# Reshaping a minibinder against methionine sulfoxide reductase MsrA

The target, bacterial peptide methionine sulfoxide reductase MsrA: MKKTVYLAGGCFWGAEHFLKMIDGVLETTVGYANSRQASPSYQEVCTGDTDAAECVEVRYDPERVPLNDLLGLFFKIIDPTSIDRQGEDRGRQYRTGIYYTDPADETVIRDALERLSHDYTAPIAIETMPLQNFYNAEEYHQDYLVKNPGGYCHVPQGKFMIAKRYRNHAPESSAAPDILPFADRPAEEAKNLAE

The starting design, an 89-residue minibinder: GAEEEYLRDLQAIYEAIQEIRRMVARASPSDPRALREIRRALLRVIRMIGRFDRKHAALPKRAELQRKFMYVIYQFQRAVQLLNARLEQ

Here is the predicted structure of the unmutated complex.
């Protein structure tokens, strides 16, 4: 069986890379959730004017990774009390969120957030609501850290091992972590723009 | 050729982004005229990228061209972050 949930955890490059490593996550798509503007471009979202969140559509097998476990892993890569920011990434597009399409998920999400709140003195700022819309980000954003090893990643390197070690009922993953925190694009390639 | 034009157009976008970074570096966070000029420049670059995408939609992009494009998009994102960091001061 396949279920879907929409997780906004800051820059969707790093969030997608982390979530894709979890055993039981079958497919990820990065995009723009709860936008006031239809089909916004990445650059339009960067302004904050669309009110869209950078977001990962997560298709998963609940028998291999139950929603509660998936949320627990997601909480490891966010500051859940931060407003409109994750790490050095500032703006409305970097707010945290959990958006659902299955009403049955609401109780699981609410309970997980209640448990999470006991770890913090500041209020939980994760936006939690039914998904209003989701627009796929441009193809060059999909699987960004696979296509660009060493690219910018807001998720700290050590967090990826948490995803890779997760086991419920599924076979062990053999995928090596891509944990480089910076884009490794040579400056020479950028300079070719001037030639 | 088509690739030469692609790179020329992409270079113009890159140079516009670098000008935004310089504008942010020299602007006072409390100067609303400077901030409006920076925002206008950002919107201009957004339109340049939109035109670029439409103009070059049919060009088959080999890996080198795609990497240069992605680098320019990353630089745009960094310029916006630089502005946002200045606004929090």
């Amino acid at each position: 069986m396949k279920k879907t949930v929409y997780l906004a955890g800051g820059c969707f490059w790093g969030a997608e890379h982390f979530l894709k490593m979890i055993d039981g996550v079958l497919e990820t798509t990065v995009g723009y959730a709860n936008s006031r503007q239809a089909s916004p471009s990445y650059q339009e979202v960067c302004t904050g004017d669309t009110d869209a969140a950078e977001c990962v559509e997560v298709r998963y097998d609940p028998e291999r990774v139950p929603l509660n476990d998936l949320l627990g892993l997601f909480f490891k890569i966010i500051d859940p009390t931060s407003i409109d920011r994750q790490g050095e990434d500032r703006g409305r597009q970097y707010r945290t969120g959990i958006y659902y399409t299955d009403p049955a998920d609401e109780t699981v999400i609410r309970d997980a957030l209640e448990r999470l709140s006991h770890d913090y003195t500041a209020p939980i700022a994760i936006e939690t609501m039914p998904l209003q819309n989701f627009y796929n980000a441009e193809e060059y954003h999909q699987d960004y850290l696979v296509k660009n090893p060493g690219g910018y990643c807001h998720v700290p390197q050590g967090k990826f091992m948490i995803a890779k070690r997760y086991r419920n009922h599924a076979p062990e993953s053999s995928a090596a972590p891509d944990i480089l925190p910076f884009a490794d694009r040579p400056a020479e390639e950028a300079k070719n723009l001037a030639e | 050729g088509a690739e030469e034009e692609y790179l020329r157009d992409l270079q113009a976008i890159y140079e516009a982004i670098q000008e935004i970074r310089r504008m942010v570096a020299r602007a006072s966070p409390s100067d609303p005229r400077a901030l409006r000029e920076i925002r206008r420049a950002l919107l201009r670059v957004i339109r340049m990228i939109g035109r670029f995408d439409r103009k070059h939609a049919a060009l088959p992009k080999r890996a080198e061209l795609q990497r240069k494009f992605m680098y320019v998009i990353y630089q745009f994102q960094r310029a916006v972050q630089l502005l946002n960091a200045r606004l929090e001061q």

The target site combined aromatic residues (W13, Y42, Y94, Y140, Y144 and Y152), a helical patch around Q43 and C46, and a charged loop bearing R85, E88, D89 and R90. The binder met it with helices 2 and 3.

All structures and binding outcomes here came from computation, and none was measured. Each round was compared with the working design, the best variant up to that point.

## Round 1: I49T and Y71F

With I49T and Y71F, predicted affinity rose sharply, and both were kept. On helix 2, threonine preserved isoleucine's contact with target Q43 and added a hydrogen bond to it. On helix 3, Y71 had lacked a steady partner, whereas the more hydrophobic phenylalanine lay against target A190 and K191. Either substitution could have supplied the gain.

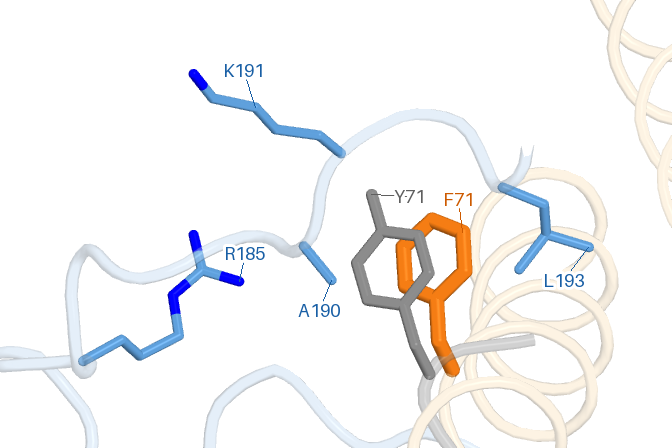
Y71F near target A190 and K191, with the old side chain gray, the new one orange and target residues blue. In every panel, a dashed line is a polar contact in that particular model; only those that persist from model to model count as bonds in the text.

## Round 2: F71Y, Q81S and E88D

Combining F71Y, Q81S and E88D on helix 3 gave a poorer predicted binder. Tyrosine lost target A190 and K191. Serine still hydrogen-bonded to the backbone of target R90 but gave up glutamine's packing against D89 and R90. The shorter aspartate bridged to target R90 but no longer to R85.

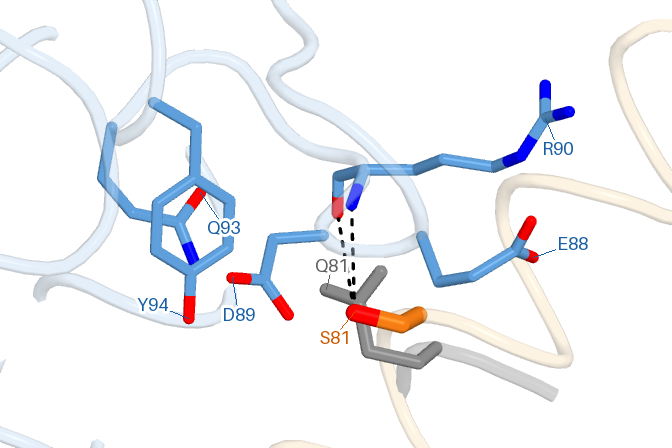
Q81S beside target D89 and R90.

## Round 3: I46A, M70E and Y74F

I46A, M70E and Y74F were predicted to be harmless together, but were not adopted. Alanine on helix 2 lost target E44. On helix 3, glutamate lost target W13 and Y144, and phenylalanine lost target Y152. New contacts from binder L43 and F76 to target T47 may have compensated.

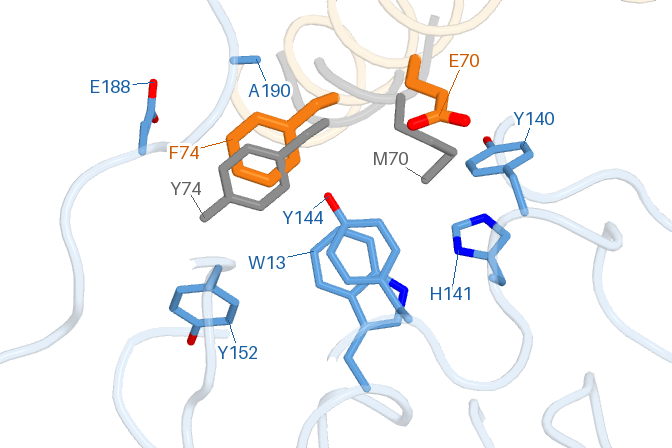
Y74F and M70E among target W13, Y140, Y144 and Y152.

## Round 4: I73L

I73L alone made predicted affinity fall steeply. This helix 3 side chain traded target Y42 for Y140, and binder T49 lost its hydrogen bond to target Q43. Leucine's different branching may have disturbed the fit in this particular design.

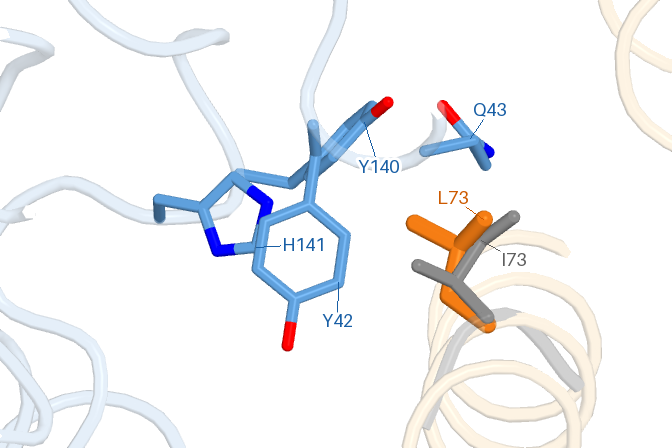
I73L with target Y42, Q43 and Y140.

## Round 5: I46E, F71Y and I73E

The set I46E, F71Y and I73E was predicted to be very damaging, and no reliable pose emerged. The isoleucines had covered target Y42, Q43 and E44, so burying charges there, near an acidic residue, was a plausible cost.

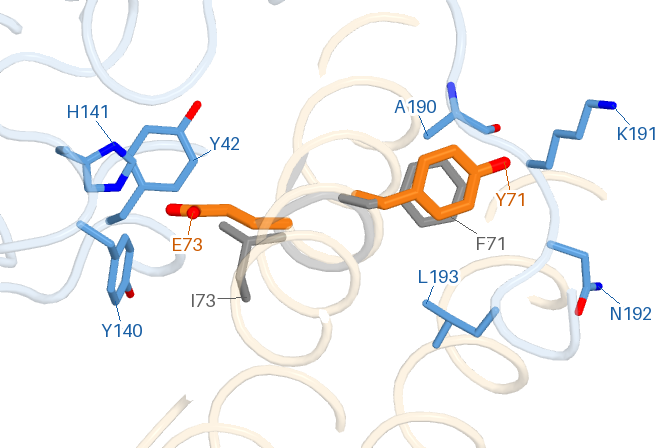
F71Y and I73E laid onto the earlier pose, near target Y42, Y140, A190 and K191.

## Round 6: Q77R

Predicted affinity was higher with Q77R, which joined the working design. Glutamine on helix 3 had touched target Y42 and C46 and hydrogen-bonded to Y94. Arginine gave up target C46 but added a hydrogen bond to Y42, contact with Y152 and a salt bridge to D89. Its length and positive charge probably suited this aromatic pocket with an acidic edge.

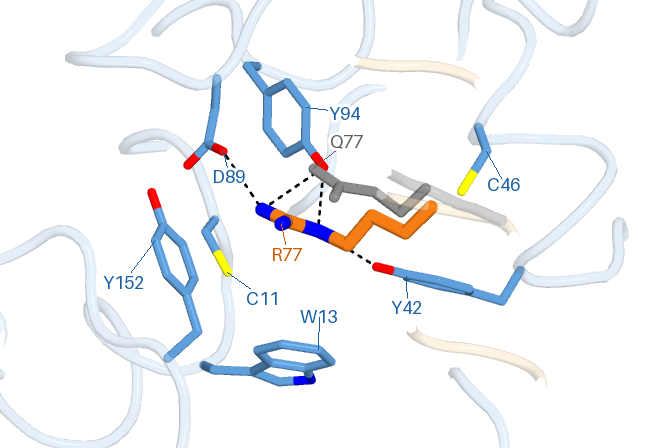
Q77R among target Y42, D89, Y94 and Y152.

## Round 7: F76Q and R77I

F76Q with R77I produced a much poorer predicted binder. On helix 3, glutamine replaced the ring's packing against target Q43 and C46 with a hydrogen bond to Q43. Isoleucine touched target W13 but lost arginine's polar network, and the binder shifted. Neither substitution could be blamed alone.

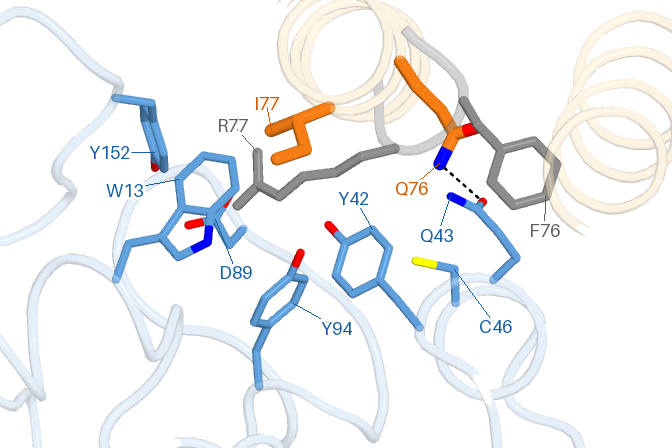
R77I and F76Q near target W13, Y42, Q43 and C46.

## Round 8: I46H and F69S

After I46H and F69S, predicted affinity was far lower, and the binder could not be placed with confidence. Binder I46 had rested against target Q43 and E44, and F69, on helix 3, against target Y140. More polar replacements may have weakened both supports.

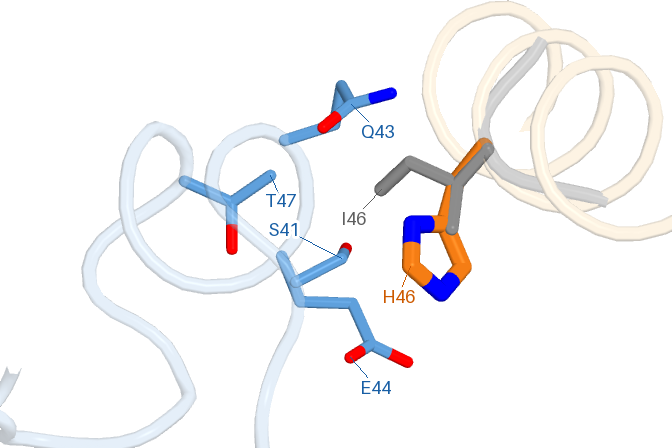
I46H laid onto the earlier pose, beside target Q43, E44 and T47.

## Round 9: M70V, R77M and E88Q

M70V, R77M and E88Q were predicted to be very harmful as a group. Valine retained target Y140 and Y144. Methionine touched target Y42 and C46 without arginine's polar bonds, and glutamine reduced the salt bridges with target R85 and R90 to a hydrogen bond with R90. Losing charge pairing at both positions may have been the cause.

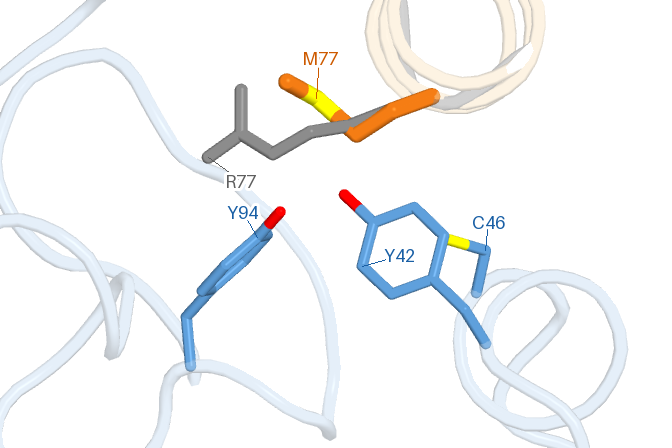
R77M near target Y42, C46 and Y94, with the old binder laid onto the new pose.

## Round 10: T49I, P60I and Q81S

Together, T49I, P60I and Q81S were predicted to be advantageous, and all were carried forward. Position 49 went from hydrogen-bonding to target Q43 to packing against it, while serine kept only the backbone bond to target R90. Unlike proline, I60 on helix 2 reached target Y140.

The pose moved, and binder D53 also engaged target Y140, despite nearing the like charge of target E138. Better coverage of that tyrosine was a likely benefit, though no substitution was isolated.

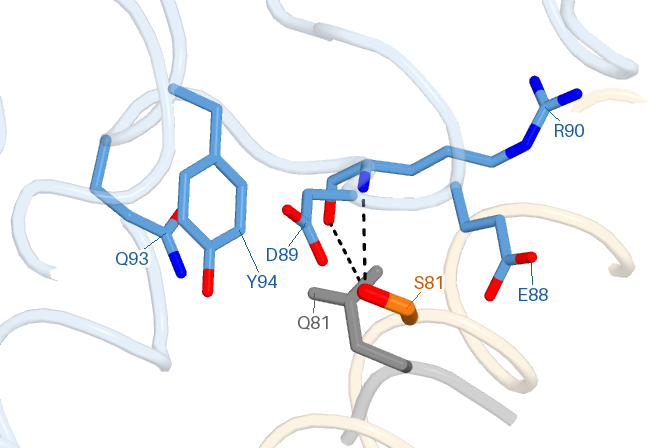
Q81S alongside target D89, R90 and Y94.

## Round 11: F71Y and I73L

F71Y and I73L left predicted affinity about level and were not kept. By now, neither ring at position 71 had a steady target partner. Leucine retained target Y42 and added Y140.

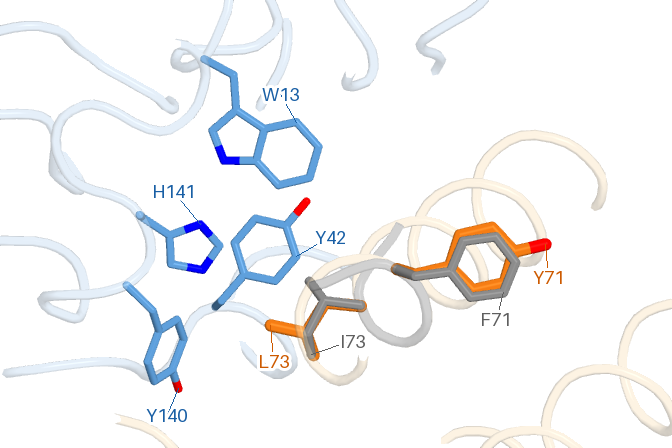
I73L and F71Y with target W13, Y42 and Y140.

## Round 12: I60V, R78K and S81R

Predicted affinity fell sharply with I60V, R78K and S81R. The smaller valine only grazed target Y140, and lysine on helix 3 lost the salt bridge to target E88. Binder R81 took over that partner but lacked serine's bond to the target R90 backbone. Any of these losses could have mattered.

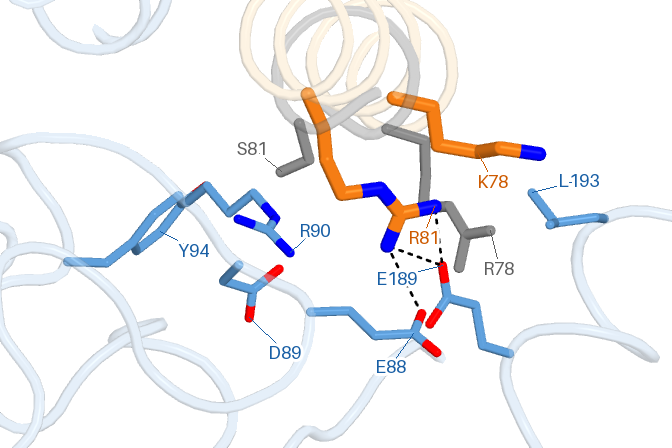
S81R and R78K near target E88, D89 and R90.

## Round 13: I49L and E88D

I49L and E88D were predicted to be tolerated, and the working design stayed unchanged. Leucine covered target Q43 as isoleucine had. Aspartate held target R90 but released R85, suggesting that the latter bridge was dispensable here.

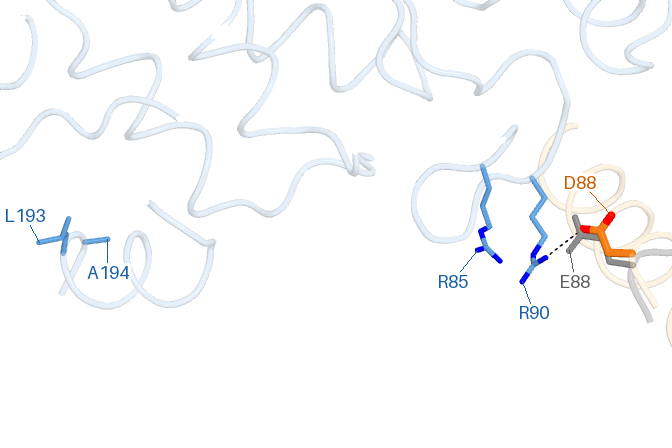
Binder E88D with target R85 and R90.

## Round 14: I73L

Tried alone on this working design, I73L was predicted to be harmless, though it was not retained. Leucine added target Y140 and, unlike in round 4, kept Y42. The shifted pose may have made room for its shape.

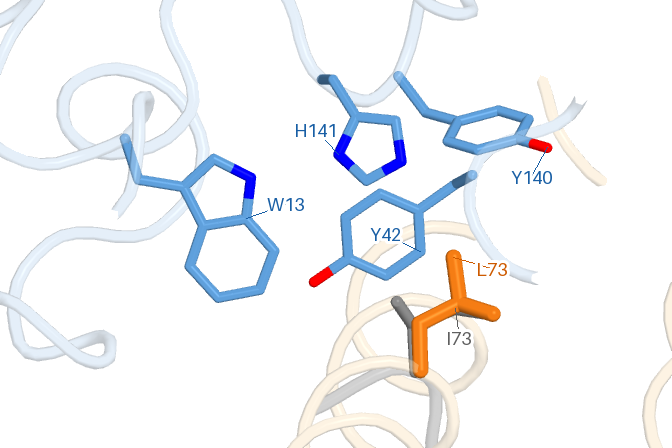
I73L among target W13, Y42, Y140 and H141.

## Round 15: D53T and R77K

D53T plus R77K made a far poorer predicted binder, with no trustworthy pose. Aspartate had hydrogen-bonded to target Y140, and arginine had bonded to target D89 and Y94. Lysine preserved the charge, but disturbing both regions at once may have been too much.

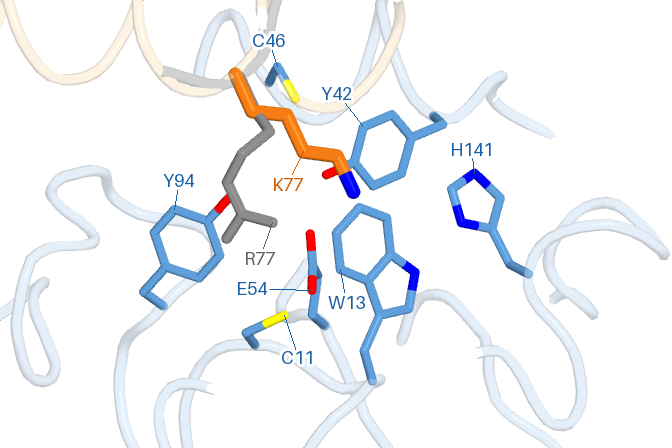
R77K laid onto the earlier pose, near target W13, Y42 and Y94.

## Round 16: R77G

Predicted affinity hardly moved with R77G, which was not adopted. Glycine lost target D89, Y94 and Y152 and only brushed Y42. Binder R78 gained a bond to the backbone of target E88, and binder V80 met target C46, but the contacts did not fully explain this tolerance.

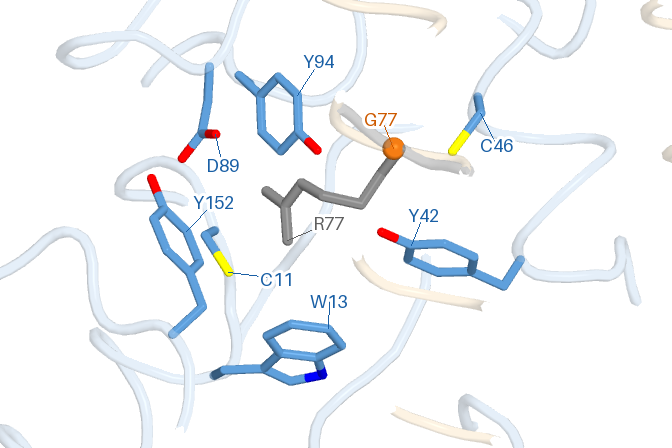
R77G among target Y42, D89, Y94 and Y152.

## Round 17: R67M and R78Y

The helix 3 pair R67M and R78Y was predicted to be tolerated and was set aside. Position 67 remained at the fringe of target K147 and N148. Tyrosine lost the salt bridge to target E88, which apparently contributed little.

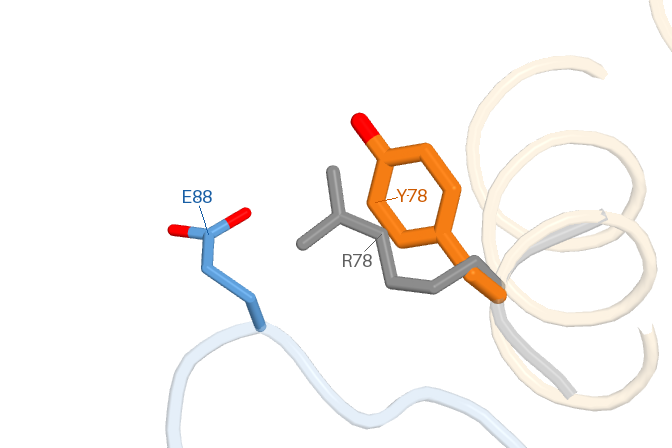
R78Y beside target E88.

## Round 18: R62E

R62E left predicted affinity essentially unchanged and was not kept. Neither side chain at this loop position had a steady target contact, which probably explained why reversing the charge mattered so little.

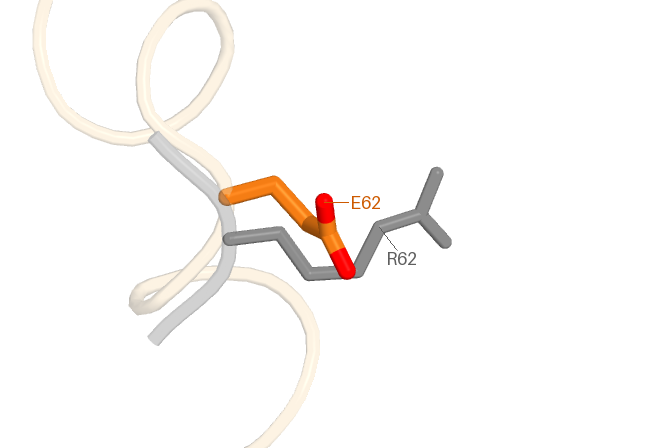
R62E, with no target residue close enough to be drawn.

## The resulting design

The best design overall came from round 10: GAEEEYLRDLQAIYEAIQEIRRMVARASPSDPRALREIRRALLRVIRMIGRFDRKHAALIKRAELQRKFMFVIYQFRRAVSLLNARLEQ

It differed from the start by P60I, Y71F, Q77R and Q81S. Its predicted affinity was far higher, and its interface was modelled with confidence.

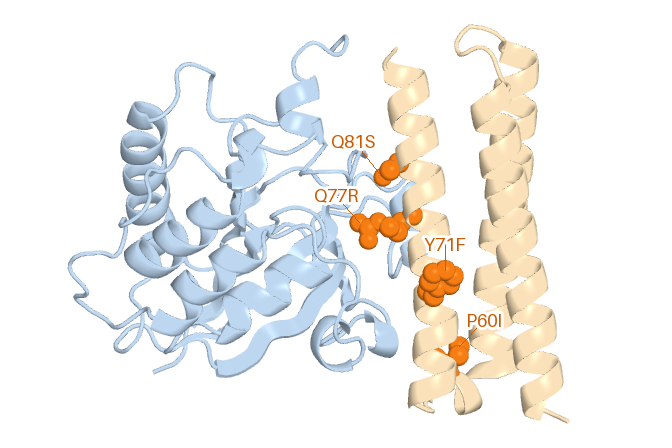
The whole final complex, with the target pale blue, the binder pale orange and side chains that differ from the start as orange spheres.

## What this target wants from a binder

The predictions favored hydrophobic coverage of two regions: binder I46, I49, I73 and F76 around target Y42, Q43 and C46, and binder I60, F69 and M70 around target Y140, where binder D53 added a hydrogen bond. Leucine was tolerated at 49, and at 73 depending on the surrounding design.

At binder position 77, arginine gave the only predicted gain traced to a single substitution, although glycine later matched it. Along the target's charged loop, the favored designs had binder residues 81 and 84 hydrogen-bonding to the backbone of target R90, and an acid at binder position 88 pairing with that arginine.

The predictions argued against combinations that put polar or charged residues at binder positions 46, 69, 73 or 76, removed the charges at both 77 and 88, or altered a partner of target Y140 together with a contact to the charged loop. These warnings applied to grouped substitutions, whose individual costs remained unresolved.